This tutorial follows an antibody Fv, a paired heavy and light chain, as it is altered against an ester cyclase from Cyanophyceae. Every structure here is a computed model and every verdict on binding is read from such models; nothing has been tested at the bench.

Target sequence: MDSNLSRDRLAGNKALIRRFYGDVWNQKKLELLPEILSPRFCWHEPYEADDITNLEAAIAFLKVLFTAFPDYTIEIEDLFGEGDRIAVRWLGSGTHLGELKGIPPTGRNISIPGTSIFCIEAGMISEYWTSLDSLLVMAEIGAFDAGR

Starting design, heavy chain then light chain: VH: EVQLQESGPSLVKPSQTLSLTCSVTGDSFSRPQWSWIRKFPGNKLEYMGYILSNGSTGYHPSLKSRISITRDTSKNQYYLQLNSVTTEDTATYYCASILGAVWGAGTTVTVSS VL: DIVLTQSPATLSVTPGDSVSLSCRASQSIRRHLHWYQQKSHESPRLLIKYAKHLESGIPSRFSGSGSGTDFTLSINSVETEDFGMYFCQQLLDNIYTFGGGTKLEIK

This is the structural model for those sequences.
Amino acid sequence: MDSNLSRDRLAGNKALIRRFYGDVWNQKKLELLPEILSPRFCWHEPYEADDITNLEAAIAFLKVLFTAFPDYTIEIEDLFGEGDRIAVRWLGSGTHLGELKGIPPTGRNISIPGTSIFCIEAGMISEYWTSLDSLLVMAEIGAFDAGR
Amino acid sequence: EVQLQESGPSLVKPSQTLSLTCSVTGDSFSRPQWSWIRKFPGNKLEYMGYILSNGSTGYHPSLKSRISITRDTSKNQYYLQLNSVTTEDTATYYCASILGAVWGAGTTVTVSS
Amino acid sequence: DIVLTQSPATLSVTPGDSVSLSCRASQSIRRHLHWYQQKSHESPRLLIKYAKHLESGIPSRFSGSGSGTDFTLSINSVETEDFGMYFCQQLLDNIYTFGGGTKLEIK
């Protein structure tokens, strides 16, 4: 019984993460965030000055990202978990069609590998860490090209 | 609902400049960035170029010497100029969103003496 | 320059057949490929984004697969409204060029 409940909980947690990427990130359904993010969630984004700890901040962050890359698409490359933790290796792709960190749109495409680790409590994301190579993002949009 | 409508001449003489207008309606939050694509007789598509929200442009290398894409954001209009046309520029011309989700109806331009 | 080669140039089928259309890139474009349909007297319609992501409003009989250099558009049980031209388009940097097209026609 305990192993079946643990298997069912893990499957449910994996389904939540697939919904998070599929609906929120890939289909831009920001209205679903209250169903997915715990009321006191903490989102650790490595290149933001502060952690994202409320829904308004999460929506604002995603709006900036989706303005810069309106077609941003996450592909899950690996998804696995243990207990209430889920790890994801992903590939993010998009076209630079809006301002990003002071860089005006360039029309260039990006493909950025990343990893994220999630803590899930009561069927909701309570904590979330993302690691990605931000220098690769800047290089792919041409931020280091001469004459910039 | 965003709508794109191409307008301009249907007939242009060789060596002249082809000038087309794309009028954009139905989106008060539209970013001022759009593209031009053409379809040749024989059903070949060519992505001609785009103008981005900051006004910068990207052009197909084969057209770079004679193409210009500009805009008037106060009119929500986007313009294609193609200089020194030949009969090989006969095509149906479309404006579209840069990533192809929205297209105008197209306008057919014949280049002939 | 990235060249997209579509094959076959023409594909003649009976409604109800299942078909696959090929797009091959001259160098890796990772997953940066769109698929379009253009029926007679209509503007192109976006079908598939990033090799396999179905655009909103497109019937589920359409699907895409592939990455790198080899890409496939599949239509499960072709309907009469599906006849027309199909184009792939690469979105890797610079200008987003198209393949030469495949004509899907009734047998």

Residues are numbered sequentially along each chain, so the numbers may differ from standard antibody schemes.

In its modelled pose, the starting design lies across a sheet of the target and the loops beside it. The heavy chain covers the loops. Its Q33 hydrogen-bonds to the backbone of the target's L97, L52 and N54 rest against the stretch P104 to T106, and I98 and L99 at the tip of CDR-H3 meet L97, with L99 also touching D71 and T95.

The light chain covers the strands, where the target shows several acidic residues. Light-chain R30 forms a salt bridge with E140, R31 with E77, and K52 with E75. Light-chain Y50 sits amid D71, S93, T95 and N109, hydrogen-bonding to three of them. Nearby, H32 bonds to S111, H53 to E75, and Y96 to the backbone of G107, while the backbone of L91 bonds to N109.

Each round below changes the working design, meaning the best one so far. A mutation is carried forward only if the new version is predicted to bind better.

## Heavy-chain Q33N

Problem: I'm tempted to drop heavy-chain Q33N, a CDR-H1 mutation, from the panel. Would that mean missing a better binder?

Solution: No, drop it; binding is predicted to decline, and the working design stays as it is. Q33 hydrogen-bonds to the backbone of the target's L97. N33 keeps that bond in the model and also touches L97's side chain. Elsewhere, light-chain Y50 loses its hydrogen bond to N109, while the backbone of light-chain L92 gains one to the same residue. Asparagine has the same amide group on a shorter side chain, so the likely cost is a less comfortable reach, though the contacts at this position don't show it.

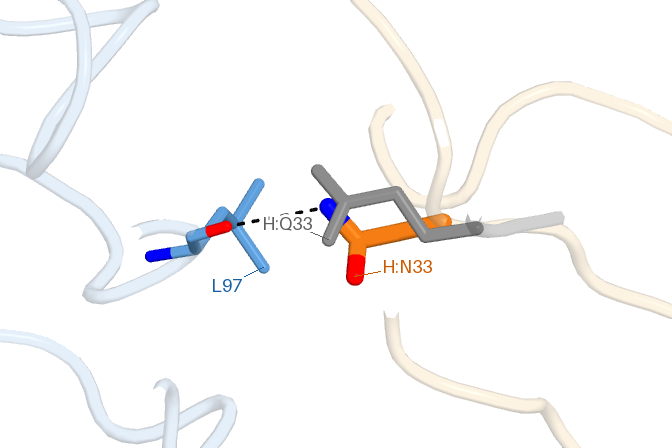
Heavy-chain Q33N beside the target's L97, with the old side chain in gray, the new one in orange and the target's residues in blue. In every panel, a dashed line is a polar contact in that particular model; the description keeps to bonds found in a majority of the models.

## Heavy-chain L52E + light-chain K52Y + light-chain L92Y

Problem: Good or bad for binding: heavy-chain L52E in CDR-H2, together with light-chain K52Y in CDR-L2 and L92Y in CDR-L3?

Solution: Bad, by a wide margin in the prediction, so none of the three is kept. In the working design, heavy-chain L52 rests on the target's P105 and T106, light-chain K52 pairs with E75, and light-chain L92 only grazes N109. The model of the variant is too uncertain to say what the new residues touch. K52Y removes a positive charge that faced an acidic residue, which probably hurts, but the three mutations arrive together and their shares can't be separated.

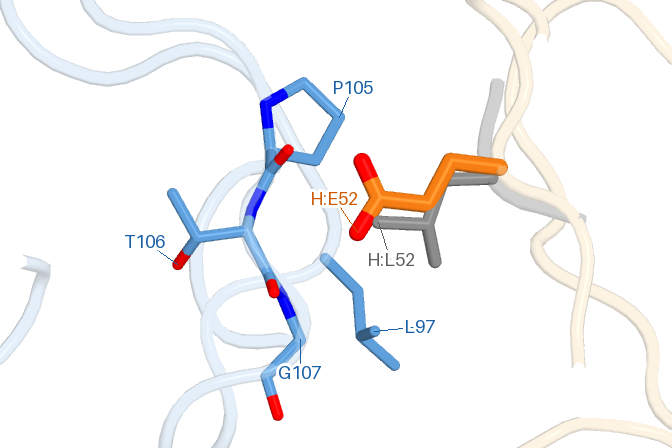
Heavy-chain L52E, laid onto the earlier design's pose, near the target's L97, P105, T106 and G107.

## Heavy-chain L52M + light-chain R30Y + light-chain D93E

Problem: Describe how the variant carrying heavy-chain L52M, light-chain R30Y and light-chain D93E is expected to bind the target compared with the working design.

Solution: It is expected to bind much more weakly, and the working design stands. Before the change, heavy-chain L52 lies against the target's P105 and T106. Light-chain R30, in CDR-L1, touches S111 and forms a salt bridge with E140, while D93, in CDR-L3, makes only slight contact with N109. None of the replacements has a dependable placement in the model. R30Y gives up the charge that answers E140, a plausible source of loss, but the round can't say how much belongs to each mutation.

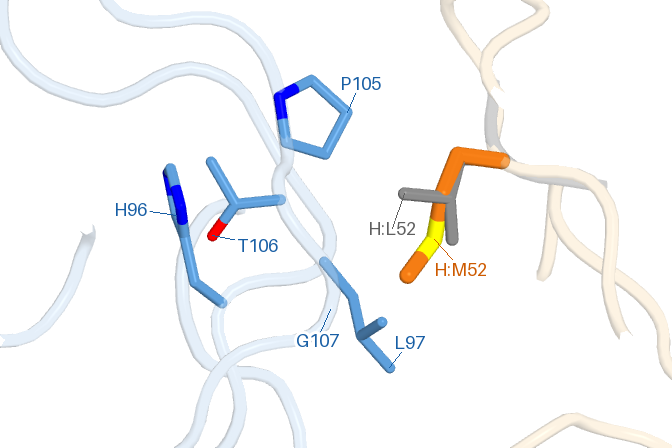
Heavy-chain L52M, laid onto the earlier design's pose, near the target's H96, L97, P105, T106 and G107.

## Heavy-chain S53T + light-chain K52R + light-chain L91I

Problem: Predict the consequence of heavy-chain S53T, light-chain K52R and light-chain L91I for target engagement.

Solution: Probably much weaker engagement, so all three are set aside. Heavy-chain S53 has only a light touch on the target's L97 and P105. Light-chain K52 holds a salt bridge with E75, and the backbone of light-chain L91 hydrogen-bonds to N109. The variant's contacts can't be read with confidence. All three swaps are conservative, and K52R even keeps its positive charge, so nothing in the chemistry or the contacts explains so large a drop or singles out a culprit.

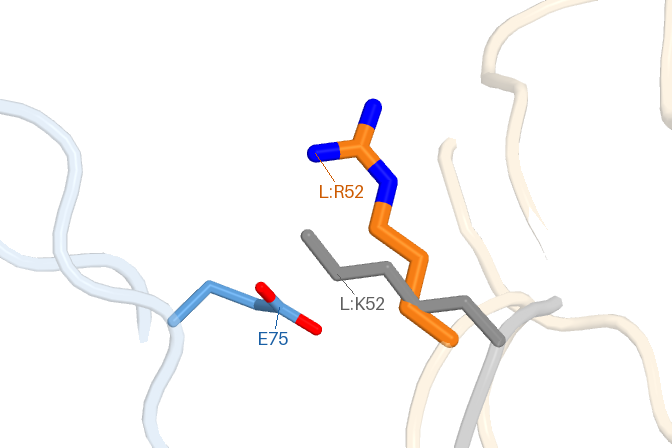
Light-chain K52R facing the target's E75.

## Heavy-chain Q33S + light-chain R30G + light-chain H53V

Problem: Would heavy-chain Q33S, combined with light-chain R30G and H53V, be considered an affinity-maturing change?

Solution: No, it is predicted to erode affinity severely, and the working design is unchanged. Three anchors are altered at once: heavy-chain Q33, bonded to the backbone of the target's L97; light-chain R30, paired with E140; and light-chain H53, which touches T73 and E75 and hydrogen-bonds to E75. The model doesn't settle where the new side chains go. Glycine and valine can't supply the polar side-chain contacts that arginine and histidine made, which may explain part of the loss, but the blame can't be divided here.

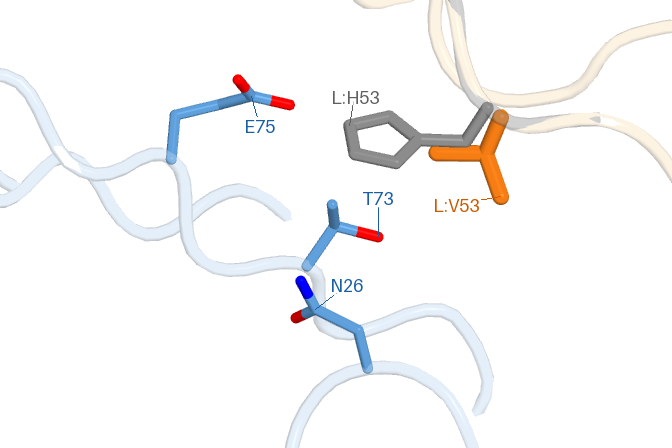
Light-chain H53V, laid onto the earlier design's pose, near the target's N26, T73 and E75.

## Heavy-chain Q33S

Problem: Classify the effect of heavy-chain Q33S, on its own, on binding to the target as increased, decreased, or unchanged.

Solution: Decreased, and the predicted drop is large; Q33 stays in the working design. Q33 hydrogen-bonds to the backbone of the target's L97, whereas the contacts of S33 are unresolved. Serine is polar but much shorter than glutamine, so it probably reaches L97 poorly. That fits the milder decline with asparagine, which is intermediate in length. This mutation alone is harmful enough to account for much of the previous round's loss, though that doesn't clear R30G or H53V.

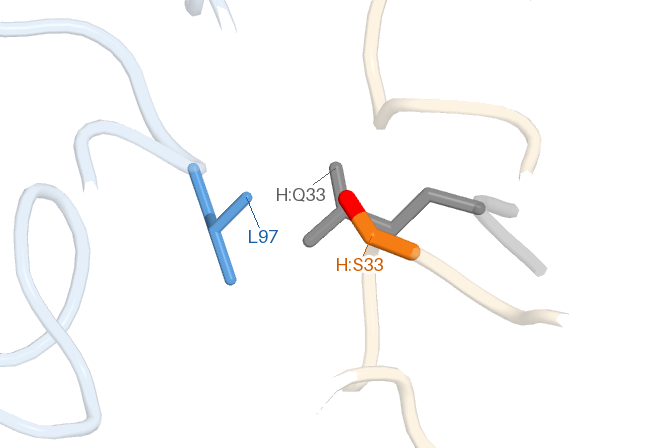
Heavy-chain Q33S beside the target's L97.

## Light-chain R30L + Y50N + D93L

Problem: I'm tempted to drop the light-chain trio R30L, Y50N and D93L from the panel. Would that mean missing a better binder?

Solution: No, drop it; binding is predicted to decline sharply, and the working design carries on. R30 forms a salt bridge with the target's E140. Y50, in CDR-L2, hydrogen-bonds to D71, T95 and N109 and lies against D71 and S93. D93 only skims N109. The replacements have no reliable position in the model. Trading the large aromatic Y50 for a small asparagine probably empties a busy part of the interface, but R30L also discards a charge, so the loss can't be pinned on either.

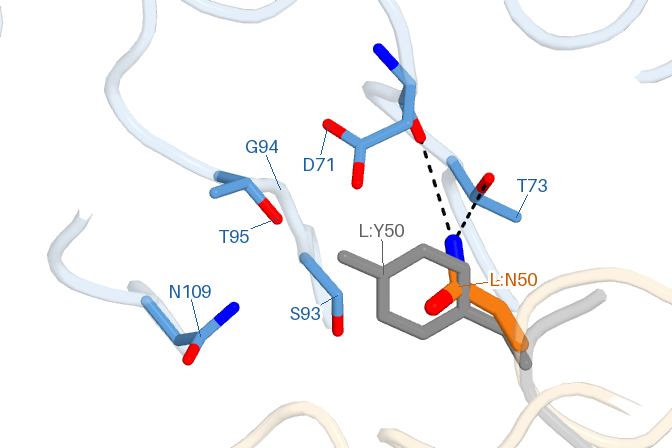
Light-chain Y50N near the target's D71, T73, S93, G94, T95 and N109.

## Light-chain R31Y

Problem: Good or bad for binding: light-chain R31Y, a single mutation in CDR-L1?

Solution: Bad, and strongly so by prediction; R31 is retained. In the working design it forms a salt bridge with the target's E77 and rests on L91. Where Y31 would settle is unclear. Tyrosine can still offer bulk to L91, but it carries no positive charge for E77, and losing that pairing is the likeliest reason for the fall. Because nothing else changes, the result belongs to this position alone.

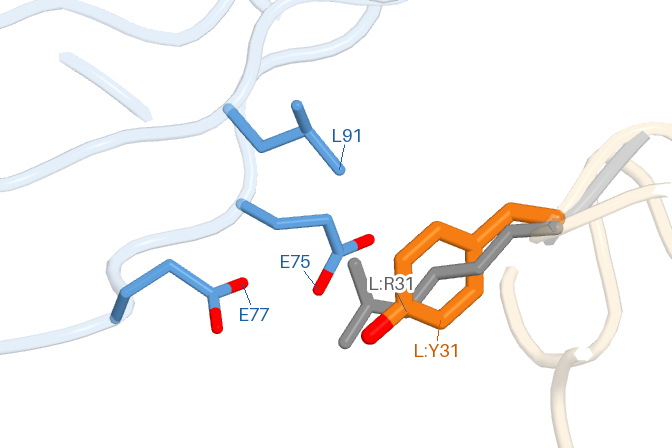
Light-chain R31Y, laid onto the earlier design's pose, near the target's E75, E77 and L91.

## Heavy-chain L52M

Problem: Describe how the heavy-chain L52M variant, now without companions, is expected to bind the target compared with the working design.

Solution: It is expected to bind far more weakly, so L52 remains. Leucine at this CDR-H2 position lies against the target's P105 and T106, while the model gives methionine no trustworthy placement. Both side chains are hydrophobic and similar in size, so the contacts don't explain such a steep loss. The lesson is simply that this position looks sensitive even to a mild swap. It also means L52M could account for much of the damage when it appeared beside R30Y and D93E.

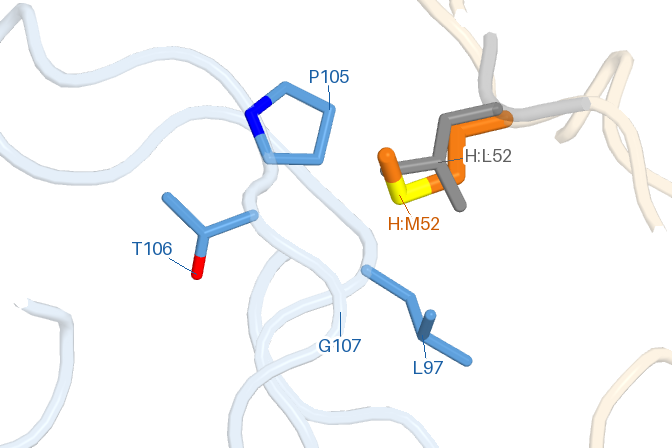
Heavy-chain L52M near the target's L97, P105, T106 and G107.

## Heavy-chain L99M

Problem: Predict the consequence of heavy-chain L99M, in CDR-H3, for target engagement.

Solution: Probably weaker engagement, though the decline is less severe than for L52M; L99 stays for now. L99 touches the target's D71, T95 and L97. The contacts of M99 can't be resolved. Methionine, like leucine, is hydrophobic and so offers the acidic D71 nothing polar, but that is true of both residues and doesn't explain why one ranks below the other.

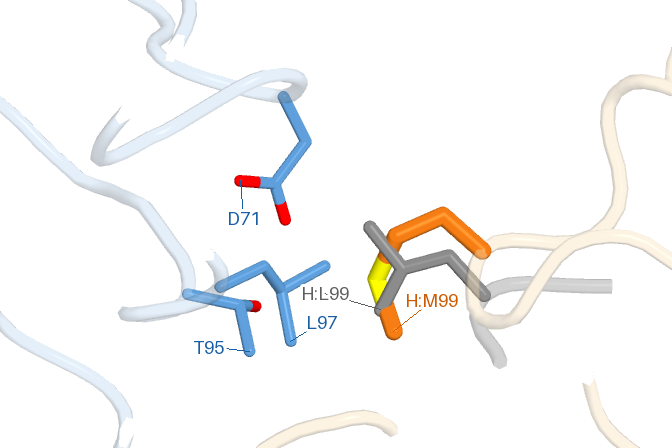
Heavy-chain L99M near the target's D71, T95 and L97.

## Heavy-chain Y50V + heavy-chain L99D + light-chain R31Y

Problem: Would heavy-chain Y50V and L99D, joined by light-chain R31Y, be considered an affinity-maturing change?

Solution: No, affinity is predicted to erode badly, and the working design is kept. Heavy-chain Y50 makes only faint contact with the target's T106 and G107, L99 touches D71, T95 and L97, and light-chain R31 pairs with E77. The variant's own contacts are uncertain. R31Y is already costly alone, so it probably contributes. L99D would also place a negative charge near the negative D71, a likely repulsion, but this round doesn't isolate it.

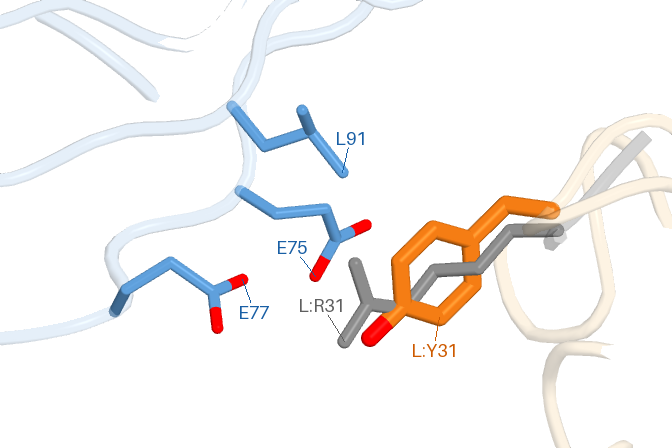
Light-chain R31Y, laid onto the earlier design's pose, near the target's E75, E77 and L91.

## Heavy-chain L99N

Problem: Classify the effect of heavy-chain L99N on binding to the target as increased, decreased, or unchanged.

Solution: Increased, by prediction, and N99 enters the working design. Leucine's contacts with the target's D71, T95 and L97 give way to a hydrogen bond with D71. Heavy-chain Q33 now touches L97, and light-chain H32 and K49 gain hydrogen bonds to the backbone of N109 and to T73. There are losses too: light-chain Y50 gives up its bonds to D71 and T95, and K52 its salt bridge with E75. An uncharged polar side chain probably suits D71 better than a greasy one.

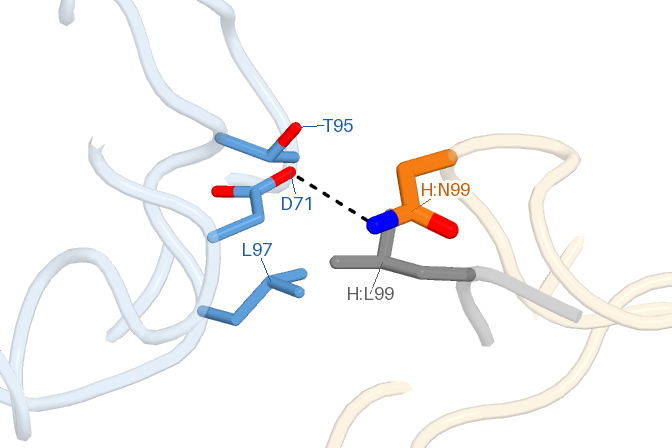
Heavy-chain L99N near the target's D71, T95 and L97.

## Heavy-chain N99T

Problem: I'm tempted to drop heavy-chain N99T, which alters the newly placed asparagine, from the panel. Would that mean missing a better binder?

Solution: Yes, keep it; it is predicted to bind better still, and T99 replaces N99 in the working design. The hydrogen bond to the target's D71 becomes simple contact with it. Meanwhile light-chain Y50 recovers its bonds to D71 and T95, and K52 its salt bridge with E75. In exchange, light-chain H32, N94 and Y96 lose hydrogen bonds to the backbone of N109, the backbone of T106 and N109 respectively. Threonine is also polar and uncharged but more compact, which may leave room for Y50's bonds.

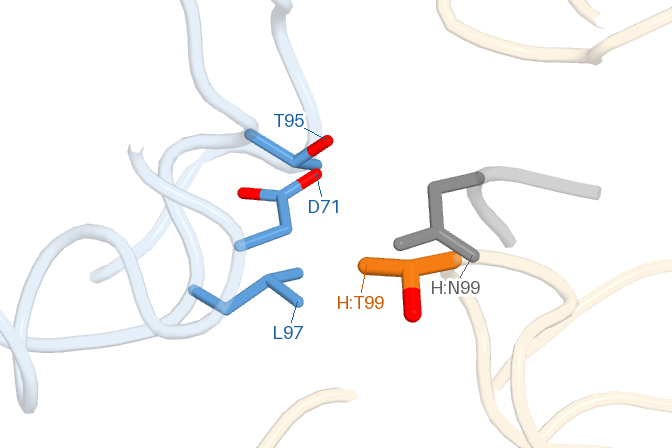
Heavy-chain N99T near the target's D71, T95 and L97.

## Heavy-chain S56D + light-chain K52R + light-chain S56N

Problem: Good or bad for binding: heavy-chain S56D with light-chain K52R and S56N, all in the second CDR loops?

Solution: Good, by prediction, and all three join the working design. Heavy-chain S56 only brushed the target's P105, and D56 has no lasting contact. Light-chain K52 gives up its salt bridge with E75, since R52 holds no steady partner. Light-chain S56 barely met Q27, whereas N56 rests against it. That is the one visible gain at the mutated positions, perhaps because asparagine is larger than serine. Still, the contacts don't fully explain the improvement, and the credit can't be split.

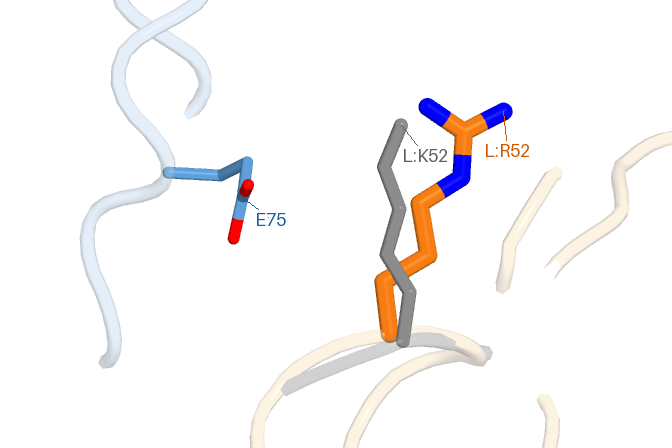
Light-chain K52R facing the target's E75.

## The final design

The last working design is the overall best, and it is predicted to bind far better than the start. It differs by heavy-chain S56D and L99T and light-chain K52R and S56N.

Final design, heavy chain then light chain: VH: EVQLQESGPSLVKPSQTLSLTCSVTGDSFSRPQWSWIRKFPGNKLEYMGYILSNGDTGYHPSLKSRISITRDTSKNQYYLQLNSVTTEDTATYYCASITGAVWGAGTTVTVSS VL: DIVLTQSPATLSVTPGDSVSLSCRASQSIRRHLHWYQQKSHESPRLLIKYARHLENGIPSRFSGSGSGTDFTLSINSVETEDFGMYFCQQLLDNIYTFGGGTKLEIK

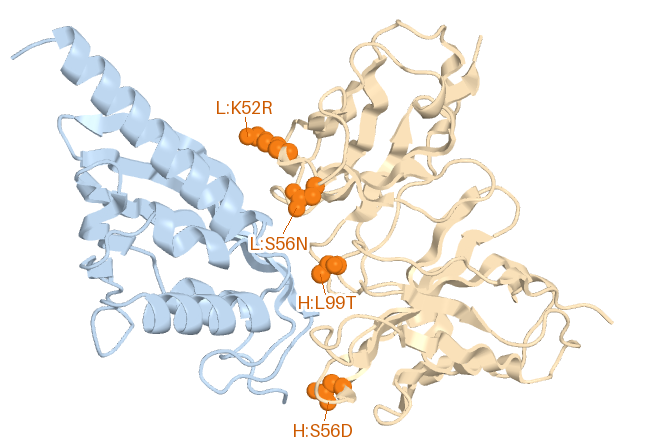
The whole final complex, with the target in pale blue, the binder in pale orange and the side chains that differ from the start as orange spheres.

## What this target wants from a binder

The predictions favor a light chain that brings positive charge to the target's acidic strands and helix. R31 opposite E77 is the clearest case, since replacing it alone is costly. R30 opposite E140 looks worth keeping, but it was only changed alongside other residues. The same doubt applies to Y50, whose aromatic ring and hydrogen bonds link D71, T95 and N109 in the final model.

K52 is a caution against reading too much into one salt bridge. Arginine there appears in both a losing and a winning combination, and the final model does without steady contact with E75.

On the heavy chain, the predictions favor glutamine at position 33, near L97, with shorter asparagine and serine both worse. They favor leucine at 52, against P105 and T106, where even methionine fares badly. At 99, beside D71, small, uncharged polar residues do best: threonine ahead of asparagine, and both ahead of leucine and methionine. Aspartate is best avoided there, although it was only tried in company.

The broad advice is to preserve the anchors at heavy-chain 33 and 52 and light-chain 31, and to match polarity beside D71. The edge of the interface, such as light-chain 56 near Q27, may offer room for further gains, but that hint rests on a combined change.